User: The site on this Bacillaceae acylphosphatase mixes greasy phenylalanines, a glycine-rich loop and charges of both signs. How does a nanobody cover the nonpolar parts while giving partners to the polar groups it takes from water?

The target is: MKYVRIHVRGRVQGVGFRFFTQQLAMEHHVFGWVRNEDDGSVLIEATADDQDMKNFITQIKQGPSRFAKVQEADVTKLKGDPGFTSFGIKG

The starting nanobody is: EVQLVESGGGLVQAGGSLRLSCAASGFTVSTAFMYWYRQAPGKEREWVAAIGPGDITYYADSVKGRFTISRDNSKNTVYLQMNSLKPEDTAVYYCNVDHFGPGGGGGYYWGQGTQVTVSS

Co-folded model of the target and the binder:
């Protein structure tokens, strides 16, 4: 089980990014949440098995929406188990 | 201010149809990503349909072929045409937009919801 924070910058708000991130998470059995930040970035916290997490991060970096342009994606490994059981969109 | 107002919900027998409306103000629907979600009692809110720029549409597997999302730009309104309704479609249906606020900040705005009840 991997637990990460992903901070995404670029043209990532108002382009369906959070929606397509949730769809991608469901496809790859990733749990957690995604949120818009006030500075125009998107923040993700996620848990998954190793291969599912690798695939998820790869797709996030490529942009889960054809309308998005990801310029930076900072991935930080976190410790512990937050107990996520679904993937939600936060505000 | 962004506002979304859903309407068109009601009680319908299985196999029936309803058309939901989402009247939008504070932004232009034609260039936005607009969504329908639903929440059944005791369940998490789940995505149903989306419409993006250029009228590109997306559907959850559970509704594909039965539901159609569309928009009328002259009325700044998004629709959800629901056909072949099933009891499992019973839920509060919410309209949603992923919109940039003034100054470039993002916002995720919801309507109040409209109840759809499908009886067997």
């Amino acid at each position: 089980m991997k637990y990460v924070r992903i901070h995404v910058r670029g043209r990532v708000q108002g382009v369906g990014f959070r929606f397509f991130t949730q769809q991608l998470a469901m496809e790859h059995h990733v749990f957690g949440w995604v949120r818009n930040e006030d500075d125009g970035s998107v923040l993700i916290e996620a848990t998954a098995d190793d291969q599912d997490m690798k695939n998820f991060i790869t797709q996030i970096k490529q942009g889960p929406s054809r309308f998005a342009k990801v310029q930076e994606a900072d991935v930080t490994k976190l410790k512990g188990d937050p107990g996520f059981t679904s993937f939600g969109i936060k505000g | 201010e962004v506002q979304l107002v859903e309407s068109g919900g009601g009680l319908v027998q299985a196999g029936g149809s309803l058309r939901l409306s989402c009247a939008a103000s504070g932004f232009t629907v034609s260039t936005a990503f607009m969504y329908w979600y639903r929440q059944a009692p005791g369940k998490e809110r789940e995505w149903v349909a989306a419409i993006g720029p250029g009228d590109i549409t997306y559907y959850a597997d559970s509704v594909k072929g039965r539901f159609t999302i569309s928009r009328d730009n002259s009325k700044n309104t998004v629709y959800l045409q629901m056909n072949s309704l099933k009891p499992e479609d019973t839920a509060v249906y919410y309209c949603n937009v992923d919109h940039f606020g003034p100054g470039g900040g993002g916002g995720y705005y919801w309507g109040q919801g409209t109840q759809v009840t499908v009886s067997s």

Advisor: Every structure and binding outcome here comes from computation, not experiment. Numbering is sequential along each chain, not by an antibody scheme.

Initially, the nanobody's Phe33, Tyr35, Trp47, Ala50 and Tyr58 cover a largely nonpolar target patch that includes Val15, Phe19, Phe20 and Phe67. Its CDR3 loop meets the target's Gln13, Gly14, Arg18 and Ile89.

User: Is the Tyr108→Glu variant predicted to outperform the starting design at binding?

Advisor: No, it underperforms. Tyr108, in CDR3, rests against the target's Arg18 and Ile89. Glutamate could in principle pair with the arginine, but the variant has no reliable modelled pose, so the cause is unclear.

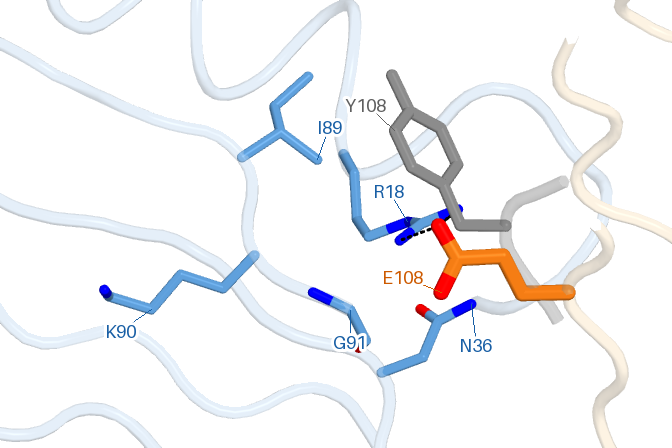
Tyr108→Glu near the target's Arg18 and Ile89, with the old side chain gray, the new one orange and target residues blue. Throughout, dashed lines are the polar contacts of just the one model drawn; a bond that most other predictions lack is treated as absent in the text.

User: How is predicted binding affected by Phe33→Val + Tyr108→Asn?

Advisor: Negatively, and the complex becomes uncertain. Phe33, in CDR1, covers the target's Val15, Gly16 and Phe67. Both mutations remove an interface ring, so either could be responsible.

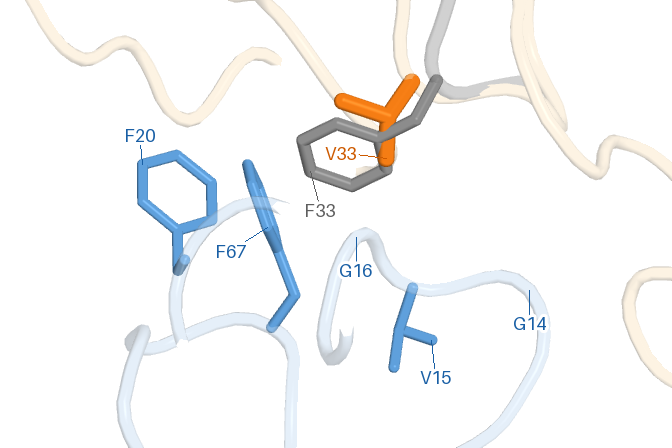
Phe33→Val beside the target's Val15, Gly16 and Phe67.

User: Could Phe33→Ser + Tyr35→Phe give the binder a tighter hold?

Advisor: No, a looser hold is predicted, with no dependable pose. Serine gives up the ring at 33, while CDR1's Tyr35, which touches the target's Phe19, loses only its hydroxyl. This pair cannot separate the two effects.

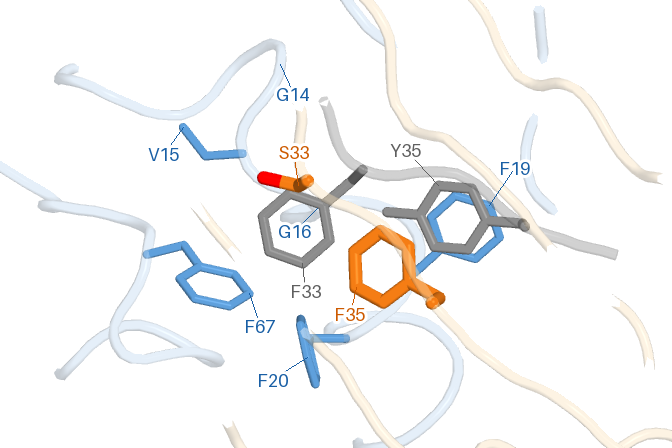
Phe33→Ser + Tyr35→Phe with the target's Val15, Phe19 and Phe67.

User: Does Gly105→Thr + Gly107→Leu outperform the starting design?

Advisor: No, it underperforms in the predictions and cannot be placed with confidence. These CDR3 glycines only graze the target, Gly105 at Gln13 and Asp38, Gly107 at Arg18 and Asn36. Branched side chains might alter the loop's shape, but the contacts offer no explanation.

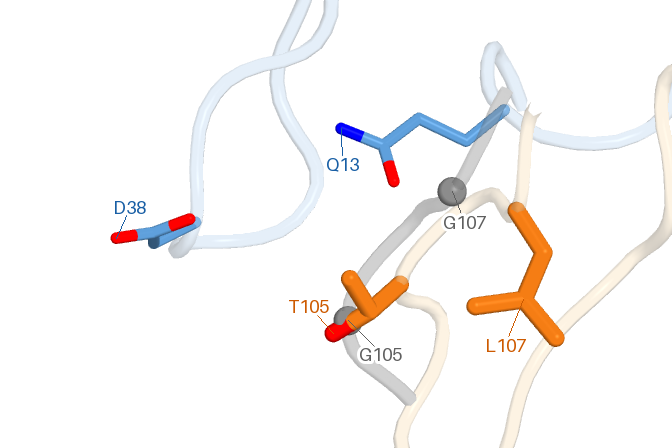
Gly105→Thr + Gly107→Leu near the target's Gln13 and Asp38.

User: What does Phe33→Ser alone do to binding?

Advisor: It harms predicted binding, again leaving the pose uncertain. This mutation is therefore enough to do damage, probably because a small polar side chain cannot cover the target's Val15, Gly16 and Phe67.

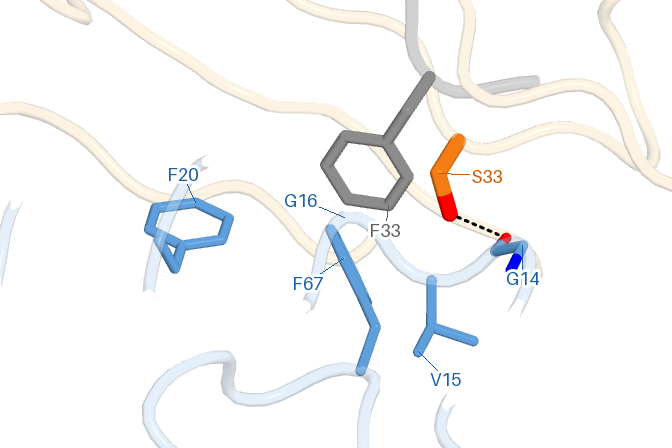
Phe33→Ser facing the target's Val15, Gly16 and Phe67.

User: Could Phe100→Trp tighten the hold?

Advisor: No, the modelled hold stays similar. Phe100, in CDR3, lies against the target's Gln13 and Gly14, and tryptophan keeps only the Gln13 contact. Extra ring surface seems to add nothing here.

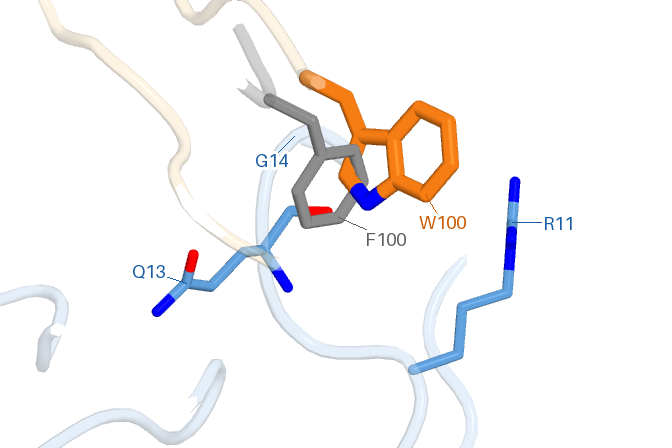
Phe100→Trp beside the target's Gln13 and Gly14.

User: Does Phe33→Leu + Phe100→Ile outperform the starting design?

Advisor: No, they are predicted to perform alike. Ile100 keeps both of its predecessor's contacts, while Leu33 reaches the target's Phe67 but not Val15 or Gly16. Ala50 also loses touch with the target's Phe19, and Tyr108 with Arg18. Sizeable aliphatic side chains appear tolerable, at least together. The starting design remains the best design so far.

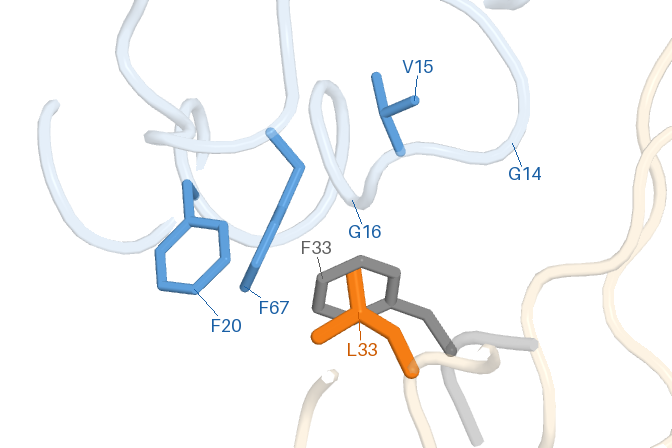
Phe33→Leu with the target's Val15, Gly16 and Phe67.

User: How is binding affected by Gly54→Asp + Phe100→Ala?

Advisor: Positively, in the predictions, so this becomes the best design so far. Gly54, in CDR2, has no lasting contact, whereas aspartate settles against the target's Arg66 and Phe67 and forms a salt bridge with the arginine. Ala100 retains the Gln13 contact. Elsewhere, Tyr58 reaches the target's Phe19, and Gly105 makes a backbone hydrogen bond to Gln13. The new charge pair is a plausible cause, but neither mutation is tested alone.

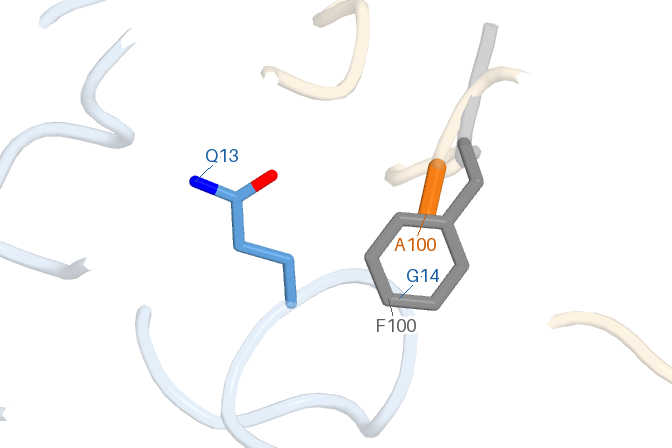
Phe100→Ala beside the target's Gln13 and Gly14.

User: Could Asp54→Phe give that design a tighter hold?

Advisor: No, the expected hold stays similar, and Asp54 is kept. Phenylalanine touches the target's Phe67 but gives up Arg66, and Tyr58 loses its Phe19 contact. Contact between rings may compensate for the missing salt bridge.

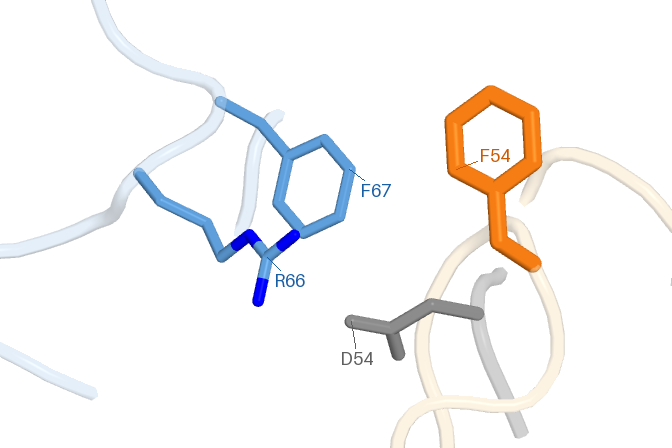
Asp54→Phe next to the target's Arg66 and Phe67.

User: Does Pro53→Glu + Gly106→Ile outperform the best design so far?

Advisor: No, it is predicted to underperform by a wide margin, with no trustworthy pose. Pro53, in CDR2, leans on the target's Phe67, while Gly106, in CDR3, brushes Gln13 and Asn36 in this design. A charge beside the ring or bulk in the flexible loop could each be at fault.

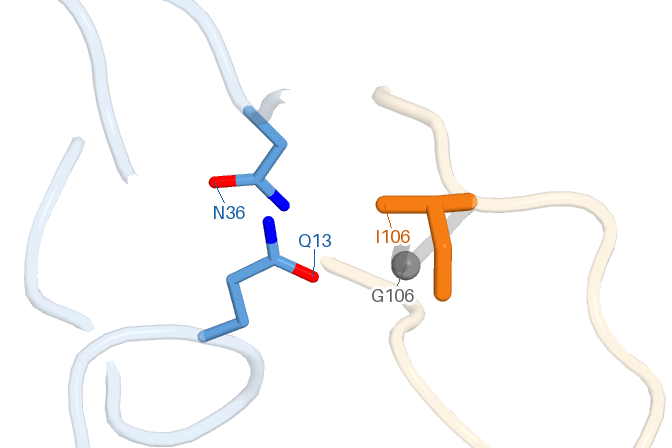
Gly106→Ile near the target's Gln13 and Asn36.

User: How is binding affected by Tyr108→Asp?

Advisor: Predicted binding improves, and the mutation is carried forward. Tyrosine's contacts with the target's Arg18 and Ile89 give way to a salt bridge with Arg18, although Gly105 loses its hydrogen bond to Gln13. Charge pairing probably helps, but it cannot be the whole story, since glutamate fares worse in the starting design. Aspartate's shorter reach may matter, or the mutations now present at 54 and 100.

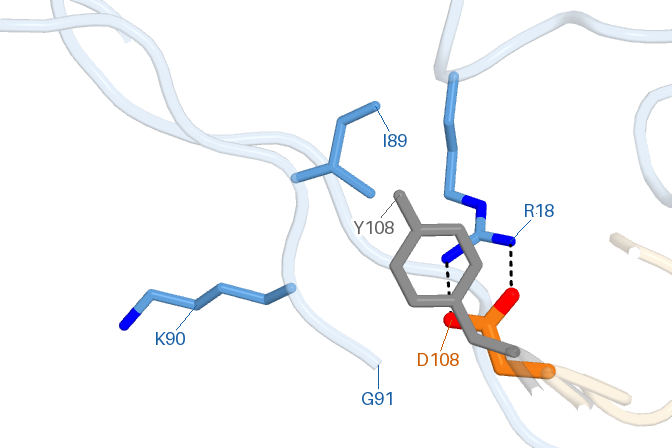
Tyr108→Asp with the target's Arg18 and Ile89.

User: Could Phe33→Tyr tighten the hold?

Advisor: No, the computed hold is looser. In this design either ring touches the target's Val15, Gly16, Phe20 and Phe67, but with tyrosine, Asp54 no longer nestles against Arg66. The added hydroxyl may sit poorly in such nonpolar surroundings.

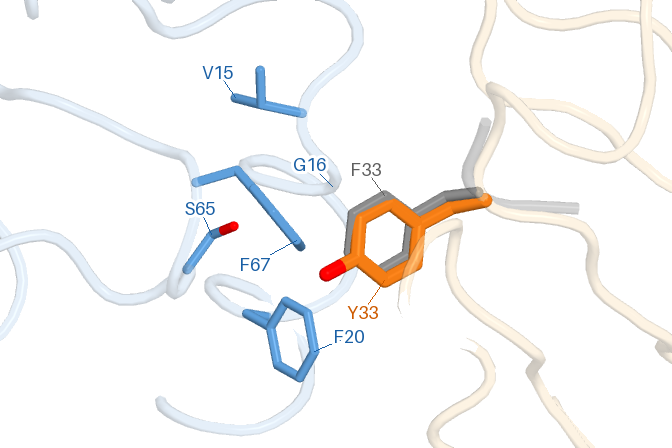
Phe33→Tyr among the target's Val15, Gly16, Phe20 and Phe67.

User: Does Gly105→Lys outperform the best design so far?

Advisor: Yes, it is predicted to outperform it and takes its place. Glycine only skims the target's Gln13, Glu37, Asp38 and Gly40. Lysine lies along Asp38 and hydrogen-bonds to its backbone, while the binder's Asp98 gains contact with Gly14. The acidic neighborhood should suit lysine, but no salt bridge appears, so reach may matter more than charge.

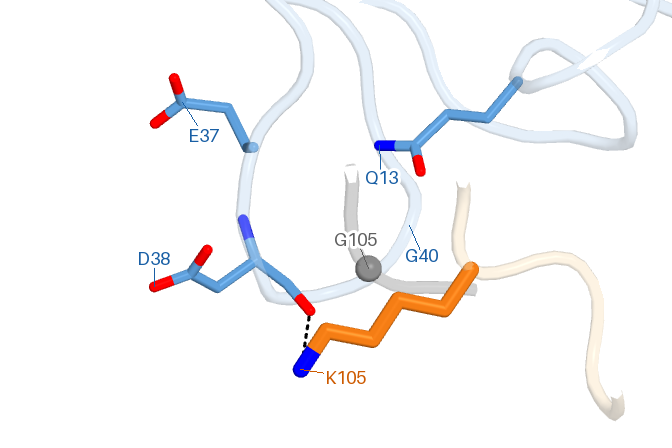
Gly105→Lys near the target's Glu37, Asp38 and Gly40.

User: What does Tyr58→Phe do to binding?

Advisor: It weakens predicted binding, so Tyr58 stays. Both versions of this CDR2 residue touch the target's Phe19 and Phe20. The hydroxyl seems to matter, though the contacts do not show why.

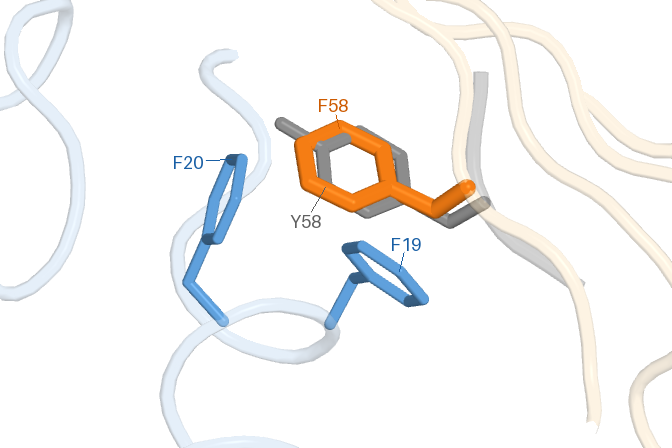
Tyr58→Phe against the target's Phe19 and Phe20.

User: Could His99→Tyr + Gly107→Tyr give a tighter hold?

Advisor: Yes, a tighter hold is predicted, and both mutations join the best design so far. Position 99 only grazes the target's Gly14 before and after, and 107 has no persistent contact either way. The framework's Trp47 does regain its starting contact with the target's Gln23. An effect on CDR3's shape is possible, but neither tyrosine can be credited individually.

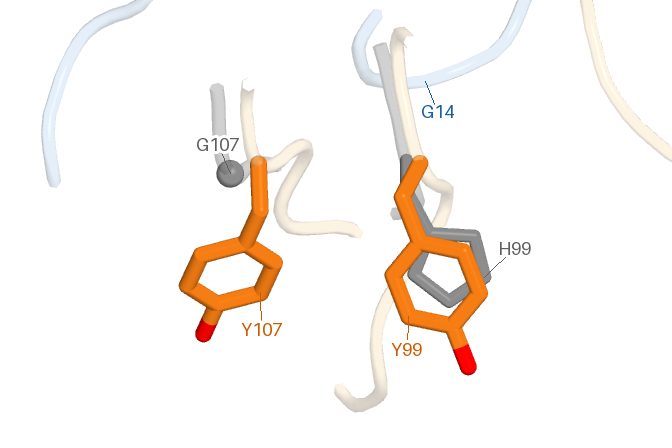
His99→Tyr + Gly107→Tyr near the target's Gly14.

User: Does Lys105→Tyr outperform that design?

Advisor: No, they perform alike in the predictions, and lysine is retained. Tyrosine trades the hydrogen bond and contact with the target's Asp38 for contact with Asp39 and Gly40. Positive charge is apparently optional if the side chain reaches this loop.

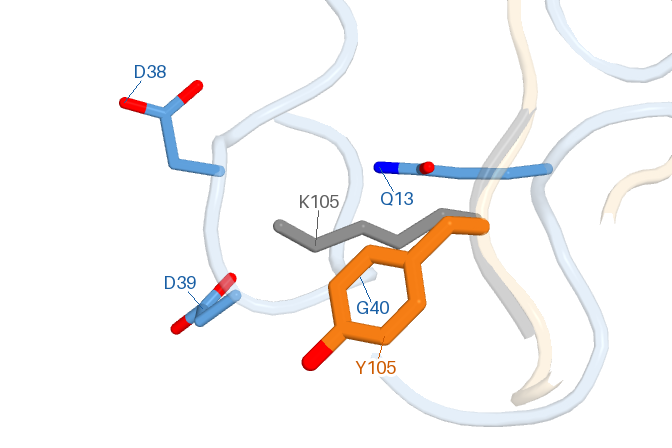
Lys105→Tyr beside the target's Asp38, Asp39 and Gly40.

User: How is binding affected by Asp98→Gly?

Advisor: Very negatively in the predictions, with no credible pose left. Asp98, in CDR3, touches the target's Gly14 and forms a salt bridge with Arg18. Glycine can do neither in the same way and may also loosen the loop. Asp98 looks like an anchor that Asp108 cannot replace.

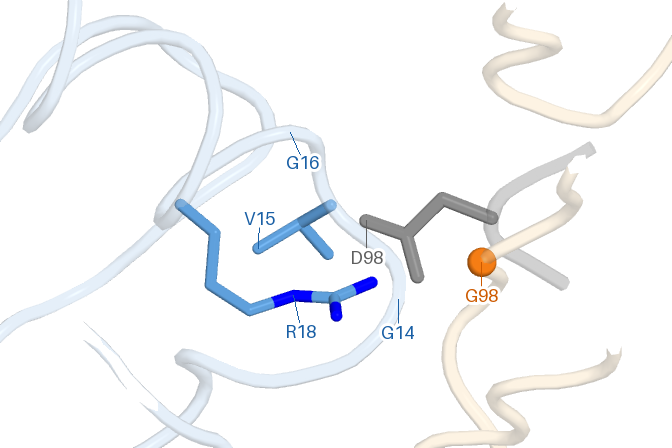
Asp98→Gly with the target's Gly14 and Arg18.

User: Could Asp54→Ser + Gly106→Ser tighten the hold?

Advisor: No, the modelled hold is far looser. Ser54 loses the salt bridge and hardly reaches the target's Arg66 or Phe67. Ser106 keeps glycine's backbone hydrogen bond to Gln13, adds contact with that residue and hydrogen-bonds to Gly14's backbone. Meanwhile, Asp98 and Ala100 lose contact with Gly14, and Lys105 swaps its backbone hydrogen bond for a salt bridge with Asp38. The cost may come from the emptier site at 54, a shifted CDR3 or both.

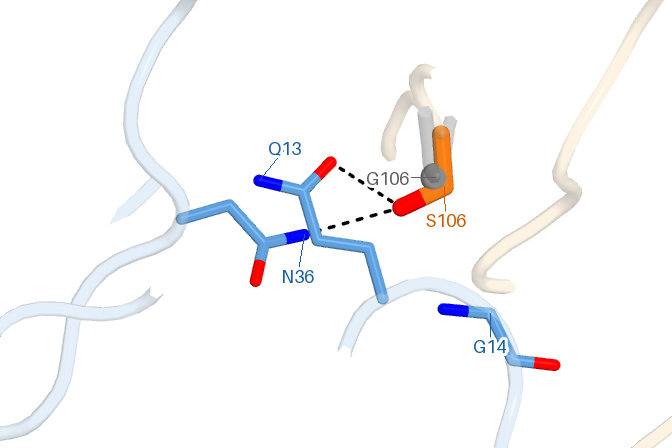
Gly106→Ser near the target's Gln13, Gly14 and Asn36.

User: Which design is best overall?

Advisor: The one carrying Gly54→Asp + His99→Tyr + Phe100→Ala + Gly105→Lys + Gly107→Tyr + Tyr108→Asp. It is predicted to bind far better than the starting nanobody, with a confidently modelled interface.

Its sequence is: EVQLVESGGGLVQAGGSLRLSCAASGFTVSTAFMYWYRQAPGKEREWVAAIGPDDITYYADSVKGRFTISRDNSKNTVYLQMNSLKPEDTAVYYCNVDYAGPGGKGYDYWGQGTQVTVSS

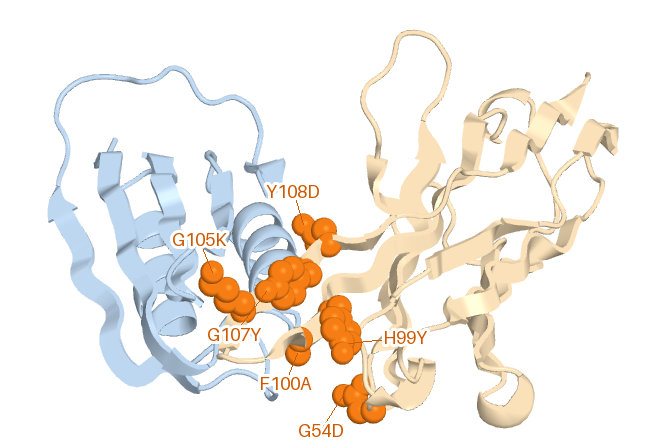
The whole final complex, with the target pale blue, the binder pale orange and side chains that differ from the start as orange spheres.

User: What does this target want from a binder?

Advisor: The predictions favor a nonpolar core with polar partners around it. The binder's Phe33 covers the target's Val15, Gly16, Phe20 and Phe67, with Pro53 also on Phe67, while Tyr35, Trp47, Ala50 and Tyr58 gather around Phe19. Position 33 suits a large hydrophobic side chain without a hydroxyl, whereas 58 does better as tyrosine than as phenylalanine.

The target's Arg18 favors aspartates at binder positions 98 and 108. Position 54 seems to need a side chain that engages Arg66 or Phe67, and 105 one that reaches the loop from Asp38 to Gly40. Position 100 can be small, and tyrosines at 99 and 107 help as a pair.

The predictions argue against removing Asp98, putting serine or tyrosine at 33, and assuming that glutamate can stand in for aspartate at 108. They also suggest keeping Gly106, whose backbone bonds to the target's Gln13: both variants that replace it fare far worse, although each carries a second mutation.